Substitutions in a minibinder against a HigA family antidote protein

Target, a HigA family addiction module antidote protein from a gammaproteobacterium: MSSITTEGEQMRIHSPSHPGELLGEELEERGIALAQVARDLRVSRPTISGIVNGHKPITAEMAVRIGHYIGNGPDIWLKMQASYDLARASKQMKAELRNLPTADARA

Starting binder, 92 residues: MVVSVEALRRIVEYQAGERPFEPDPDEEEFYRYAPPNPYVVLQVLLQAARGYARGNPRLRRRLRELVELAAEAFRDDPMLYRRARRILRELR

Computed backbone of the complex, before any changes:
């Protein structure tokens, strides 16, 4: 119905969680310890632990390794990381952006 | 960010292939940089379920409908599908 926006159901939603949370949940569901992931993917254990705990980004190379390992390809992991990064950067730069011009203003 | 149920409906319908993606100026923050990926969509639905659906049967019903549609849209990814199903359990 055309009056949907007047129903007053607005919700404050927090920024996206780090994609490592989803990876950690999937590894737990499959019963795979982080030490095993490190061995299987030939990466350091601190690297995998840092990703799962939200301290390290999923790089493009790691997205390829994780996507192969989990079986859902690299694209979703890289996109999830980008969404997380954009949400954080947007929040951090909000005030500065008010002072920056857009390209359309120069036309 | 602030999001309406109607904004969630539009993006879930896009994810299900039932409408094109069209940014809405009133919801620019939700769509600001790109349509949300499936993981972001599920995170938003989960937060809405946990933060707003308790004690609000109308909202709970509307969110349940959206999560069901998202689950169908994400059926081919077992990881995303399981997450959608968990959200449905929270909306019972």

The site comprises a short target strand (Gln10 to Ile13), the loop from His14 to Ser17, and helical surfaces around Leu22 and from Ile76 to Ala87. All structures and binding outcomes here come from computation, not experiment. Substituted residues belong to the binder, and the partners they contact belong to the target. Each variant is compared with the parent, the best design up to that point.

The first variant has tyrosine in place of Asn37, leucine in place of Pro38 and glutamate in place of Arg86. Asn37 hydrogen-bonds to the target's Ser83 and Lys79 backbone, Pro38 rests on Ile76, and Arg86 grazes Glu25. Predicted affinity goes down. No reliable complex emerges, perhaps because tyrosine cannot reproduce the asparagine's bonds.

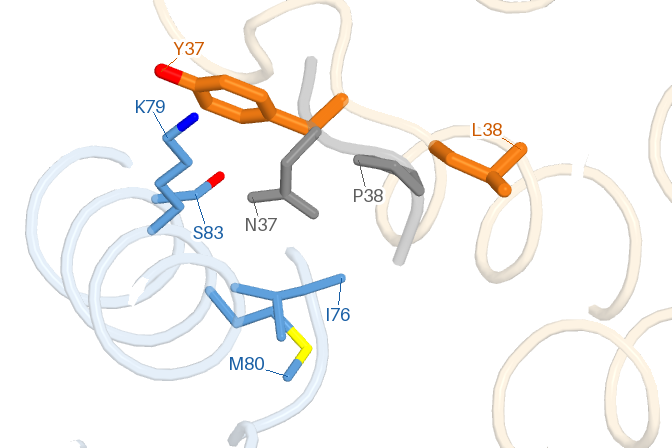
Tyr37 and Leu38 near target Ile76, Lys79 and Ser83, with old side chains gray, new ones orange and target residues blue. Only one of the repeated predictions is pictured each time, with dashes for its possible hydrogen bonds; some don't hold up in repeat predictions, and the text doesn't count them.

Next come aspartate in place of Pro36, which has no steady partner, and tyrosine in place of Val40, which touches Pro16. There is reason to expect much stronger binding, and this becomes the parent. Tyr40 lies along His14, Ser15 and Pro16 and hydrogen-bonds to the His14 backbone, while Asp36 only brushes Lys79. Wider coverage of the target loop is the likelier cause.

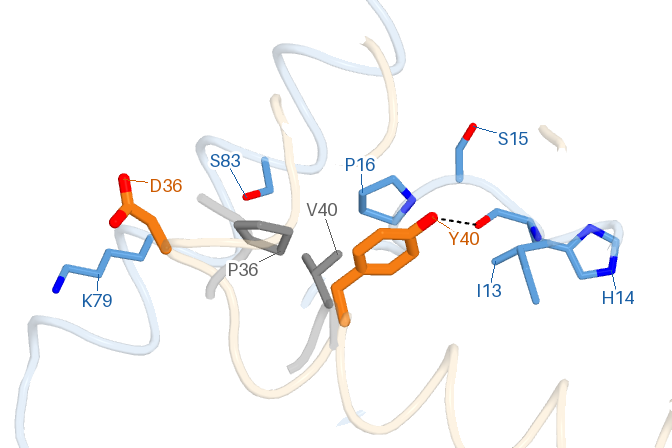
Tyr40 and Asp36 with target Ile13 to Pro16 and Lys79.

Leucine goes in place of Val2, Phe21 and Tyr33. Val2 touches Gln10, Phe21 has no partner, and Tyr33 meets Pro16, Leu86 and Ala87. In a word, the prediction is better, and all three are kept. Leu2 additionally reaches Arg12. Leu33 retains the tyrosine's partners and hydrogen-bonds through its backbone to Ser83, suggesting that a smaller hydrophobic side chain seats more closely.

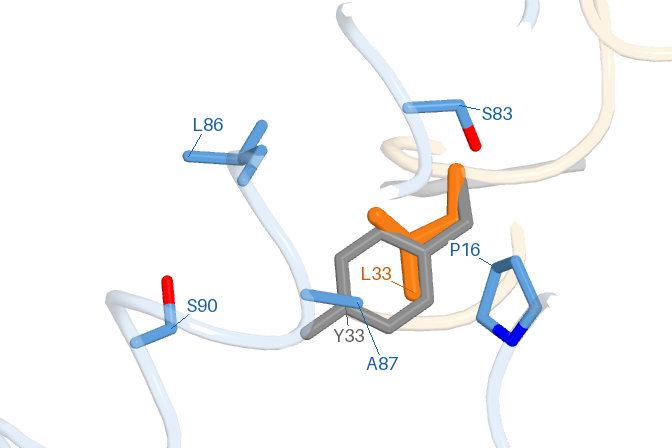
Leu33 with target Pro16, Ser83, Leu86 and Ala87.

The next variant has isoleucine in place of Asn37, threonine in place of Gln43 and tyrosine in place of Arg83. The originals bond to Ser83, Ser17 and Glu25, respectively. Modelled recognition of the target is far poorer. All these polar links vanish, probably because isoleucine cannot form them, threonine is too short and tyrosine lacks the charge.

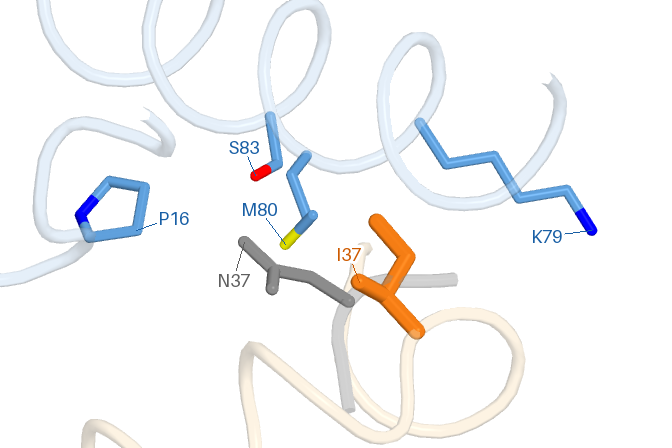
Ile37 with target Lys79, Met80 and Ser83.

Aspartate goes in place of Glu27, which grazes Gln10, alanine in place of Leu33, which meets Pro16, Leu86 and Ala87, and arginine in place of Ala48, beside Met11. Predicted affinity falls sharply. Ala33 no longer reaches Leu86 or Ala87, and Arg48 brings bulk and charge to a greasy methionine. Either could be responsible.

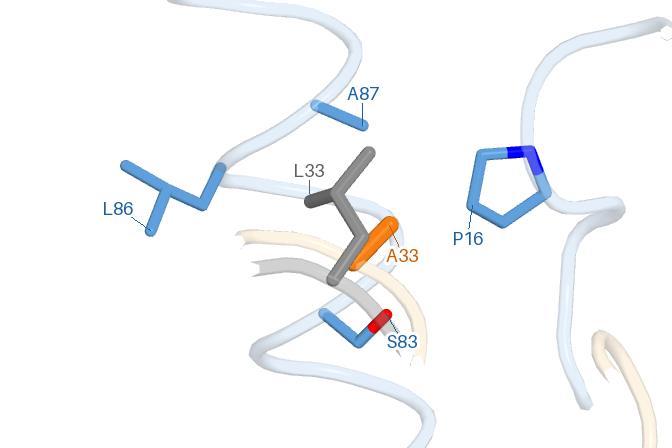
Ala33 with target Pro16, Leu86 and Ala87.

Tyrosine goes in place of Val3, methionine in place of Tyr52 and alanine in place of the noncontacting Asn56. Val3 pairs with the Met11 backbone, while Tyr52 touches Thr5 and Met11 and bonds to the Arg12 backbone. Binding is expected to be much weaker. Strand pairing survives, but Met52 loses its bond and binder Gln47 loses another to His14, plausibly loosening this end of the interface.

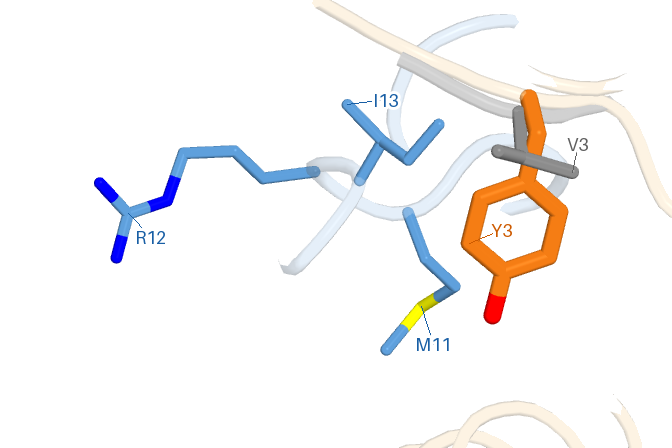
Tyr3 with target Met11, Arg12 and Ile13.

One variant combines tyrosine in place of Asp36, valine in place of Tyr39, and phenylalanine in place of both Tyr40 and Arg83. Asp36 touches Lys79, and the others bond to Glu21, His14 and Glu25, respectively. The computed result, in a word, is worse. Val39 and Phe40 keep nonpolar contacts, but those bonds disappear, suggesting that hydrophobic contact alone does not compensate.

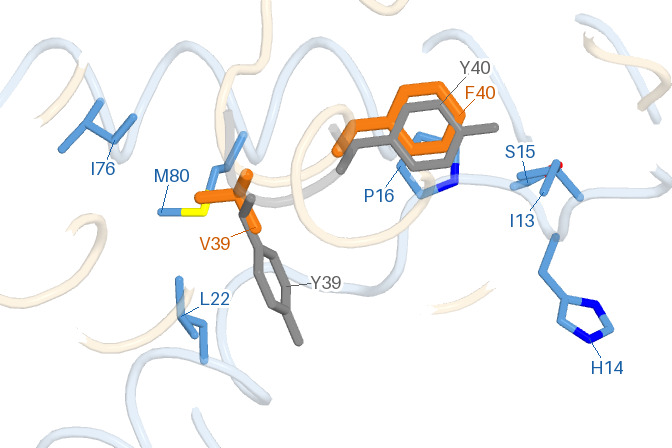
Phe40 and Val39 with target Ile13 to Pro16, Leu22, Ile76 and Met80.

Glutamate goes in place of Met1, which pairs with the Ile13 backbone, and alanine in place of Pro38, which touches Ile76. Predicted recognition is poorer. Glu1 keeps the pairing and Ala38 leaves Ile76. A charge beside the hydrophobic Ile13 may be unfavorable, though the contacts do not settle the cause.

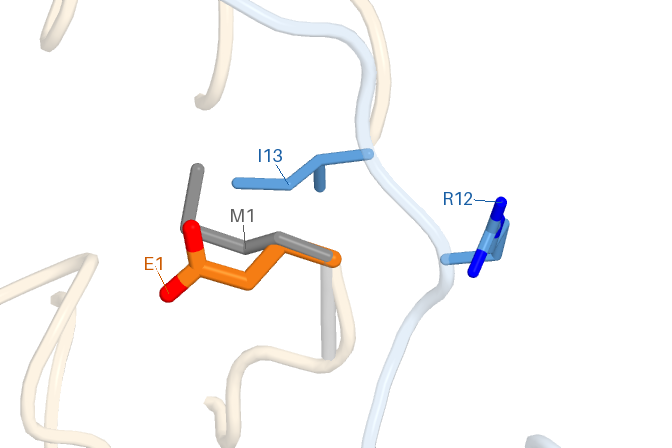
Glu1 with target Arg12 and Ile13.

Glutamate goes in place of Leu2 and the noncontacting Arg58, tyrosine in place of Leu33, and valine in place of Tyr40. Leu2 touches Gln10 and Arg12, Leu33 bonds to Ser83, and Tyr40 spans Ile13 to Pro16. Predicted affinity drops steeply. Glu2 gains a salt bridge to Arg12, but Tyr33 loses the Ser83 bond and Val40 reaches only Pro16. These losses apparently outweigh the new charge pair.

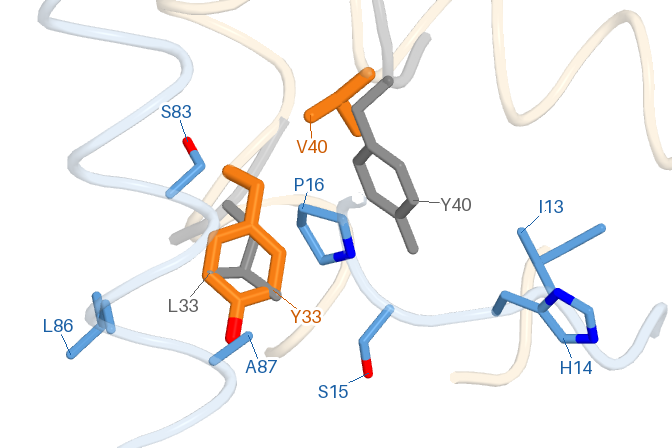
Tyr33 and Val40 with target Ile13 to Pro16, Ser83, Leu86 and Ala87.

Alanine goes in place of Val5, isoleucine in place of Asn37 and tyrosine in place of Met79. Val5 touches Met11, Asn37 bonds to Ser83, and Met79 sits among Leu22, Glu26, Ile70 and Trp77. Much weaker binding is expected. The binder shifts, Ile37 loses contact, and Tyr79 meets only Ile70 and Asn72. A rigid ring may fit this pocket less well than flexible methionine.

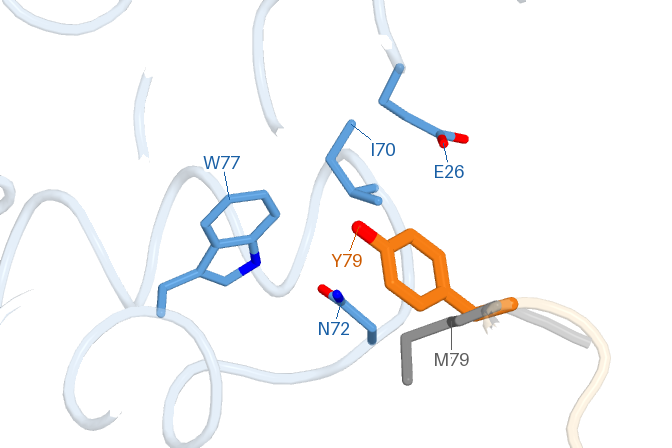
Tyr79 with target Glu26, Ile70, Asn72 and Trp77, the old binder overlaid on the new pose.

Another variant has valine in place of the noncontacting Ile11, leucine in place of Pro38, glutamate in place of Gln43 and histidine in place of Arg83. Pro38 touches Ile76, Gln43 bonds to Ser17, and Arg83 meets Leu22 and Glu25. The prediction can be summed up as better, and all four enter the parent. Glu43 keeps the Ser17 bonds and adds close contact there, despite the like charge of target Glu21 nearby. His83 keeps only Leu22, and Leu38 has no partner. The contacts do not readily explain the gain.

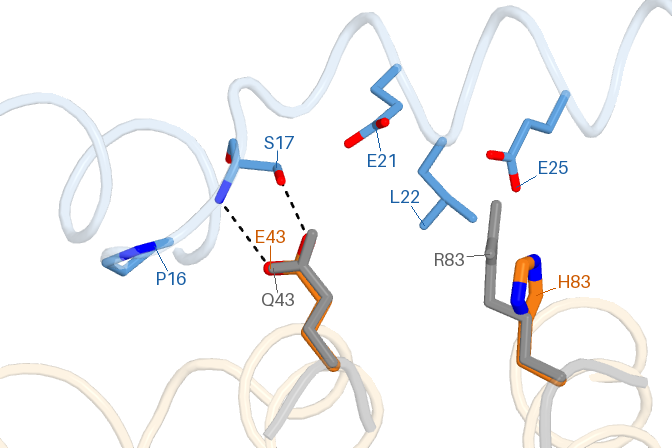
Glu43 and His83 with target Ser17, Glu21, Leu22 and Glu25.

Threonine goes in place of the noncontacting Glu6, aspartate in place of Asn37, which meets Met80 and Ser83, and lysine in place of Arg58, which touches Ile4. Modelled recognition is much poorer. Asp37 preserves the asparagine's contacts and Thr6 bonds to Glu7, while Lys58 leaves Ile4. Partly burying a charge at position 37 may carry a cost that contacts do not show.

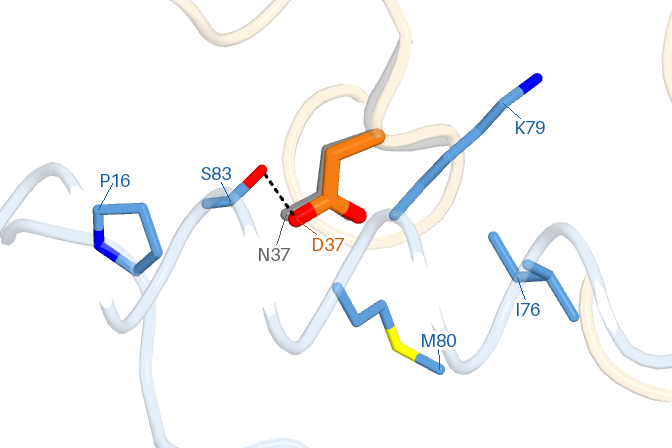
Asp37 with target Lys79, Met80 and Ser83.

Methionine goes in place of Asn37, threonine in place of Tyr40, isoleucine in place of Gln47 and tyrosine in place of Arg82. Asn37 bonds to Ser83, Tyr40 and Gln47 to the His14 backbone, and Arg82 to Glu26 and Glu29. Predicted affinity goes far down. The complex cannot be placed reliably, presumably because so many polar anchors change together.

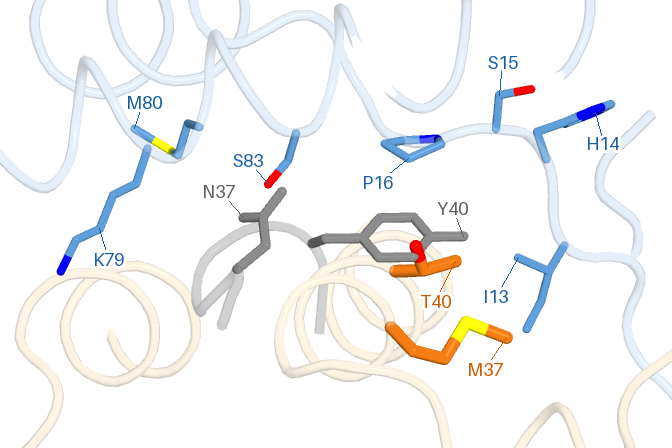
Thr40 and Met37 near target Ile13 to Pro16, Met80 and Ser83.

Tyrosine goes in place of Leu33, which meets Pro16, Ser83, Leu86 and Ala87, with alanine in place of Val67 and methionine in place of Arg85, both without partners. There is reason to expect weaker binding. Tyr33 keeps the hydrogen bond to Ser83 but rests against it less closely. That small change leaves room for effects of the other two on the binder's fold.

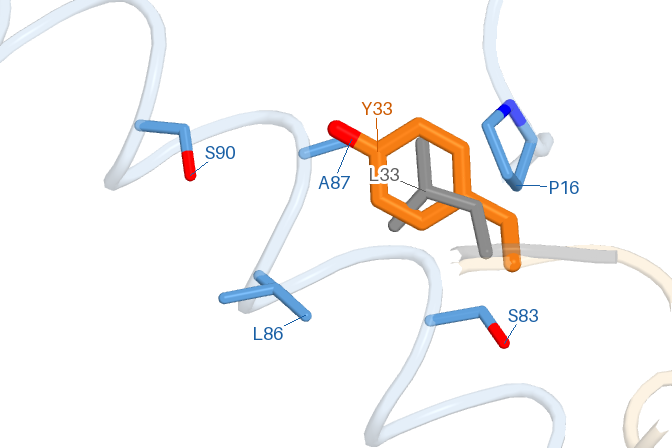
Tyr33 with target Pro16, Ser83, Leu86 and Ala87.

Tyrosine goes in place of Ala48, beside Met11, and serine in place of Asp77, which bonds to Asn72. In a word, the predicted outcome is worse. Tyr48 gains Ile13 and a bond to the Glu9 backbone, but binder Val5 loses Met11 and binder Tyr52 loses Arg12, which suggests crowding. Ser77 also gives up Asn72.

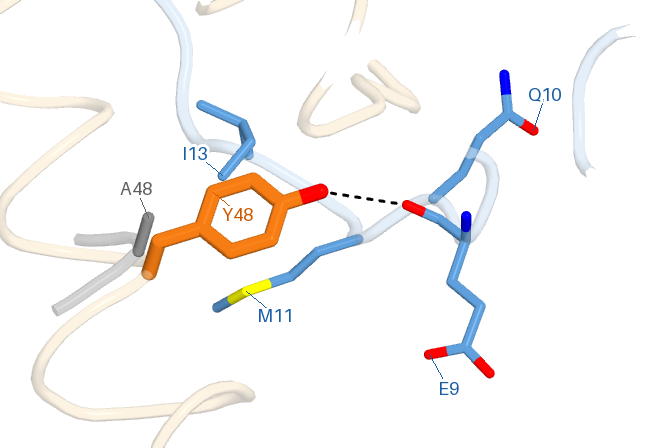
Tyr48 with target Glu9, Met11 and Ile13.

Tyrosine in place of Leu33, on the patch around Ser83, is paired with glutamate in place of the noncontacting Gly51. Computed recognition is poorer. Tyr33 loses Ser83 and Glu51 finds no partner, consistent with leucine fitting better, although contacts along the target strand also rearrange.

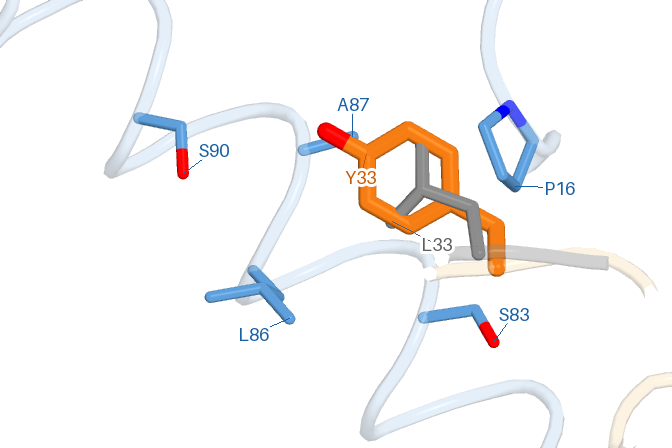
Tyr33 beside target Pro16, Ser83, Leu86 and Ala87.

Aspartate goes in place of Glu27, near Gln10, alanine in place of Asn37, bonded to Ser83, and lysine in place of Arg82, paired with Glu26 and Glu29. Predicted affinity falls greatly, and no dependable pose is found. As the other two substitutions conserve charge, removal of the asparagine is the leading suspect.

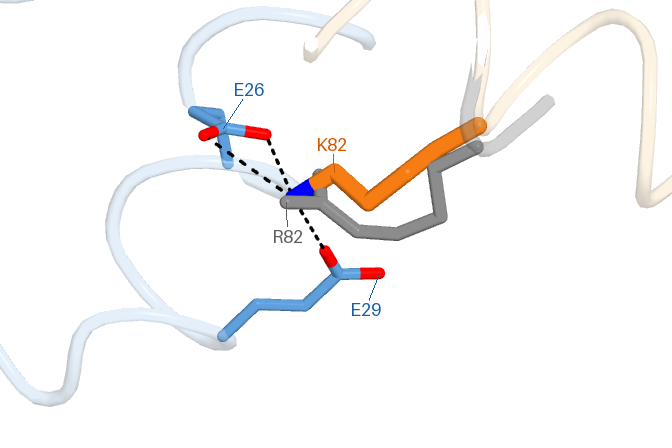
Lys82 near target Glu26 and Glu29.

Valine goes in place of Leu33, phenylalanine in place of Tyr40, arginine in place of Ala48 and histidine in place of Tyr52. Leu33 reaches Leu86, Ala48 touches Met11, and the tyrosines bond to the His14 and Arg12 backbones. Binding is expected to be far weaker. Val33 falls short of Leu86, Arg48 stays against Met11, and both backbone bonds disappear, so the damage is probably shared.

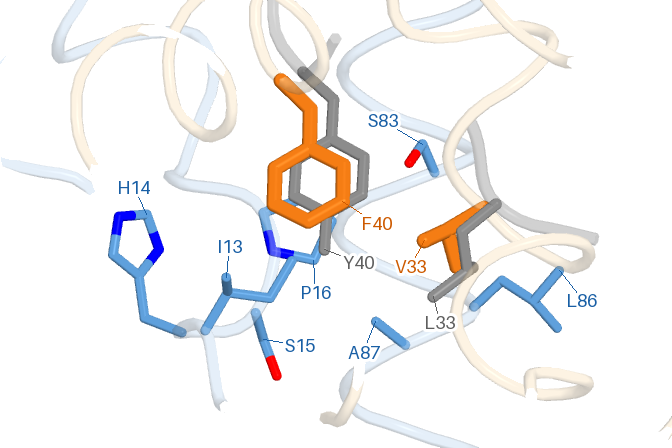
Val33 and Phe40 with target Ile13 to Pro16, Leu86 and Ala87.

The best design, predicted to bind far better than the start and with a confidently modelled interface, carries Leu2, Val11, Leu21, Leu33, Asp36, Leu38, Tyr40, Glu43 and His83: MLVSVEALRRVVEYQAGERPLEPDPDEEEFYRLAPDNLYYVLEVLLQAARGYARGNPRLRRRLRELVELAAEAFRDDPMLYRHARRILRELR

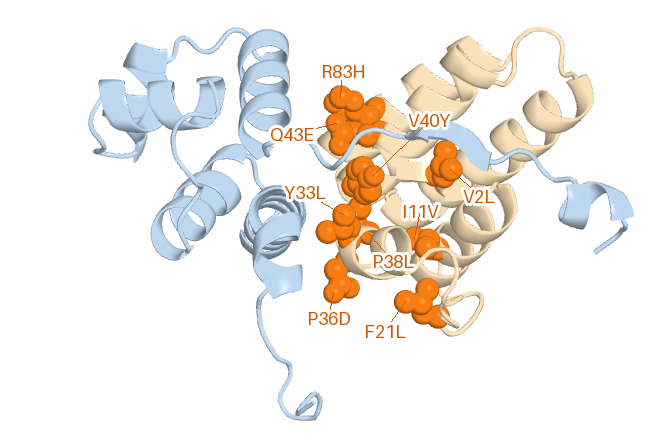
The final complex, target pale blue and binder pale orange, with side chains that differ from the start as orange spheres.

No substitution is tested alone, so preferences at single positions are inferences. The predictions favor a binder whose first residues pair with the target strand and offer nonpolar side chains to Met11 and Ile13. Along the adjoining strand and loop, they favor hydrogen-bonding side chains with enough reach: Tyr52 for Arg12, Tyr40 and Gln47 for His14, and glutamate or glutamine at 43 for Ser17. The target's helices suit Leu33 against Leu86 and Ala87, neutral Asn37 at Ser83, Tyr39 and Met79 around Leu22, and Arg82 opposite Glu26 and Glu29. The changes to avoid, on these predictions, are replacing Asn37, stripping the hydroxyl from position 40 or 52, enlarging Ala48, and making position 33 smaller or aromatic.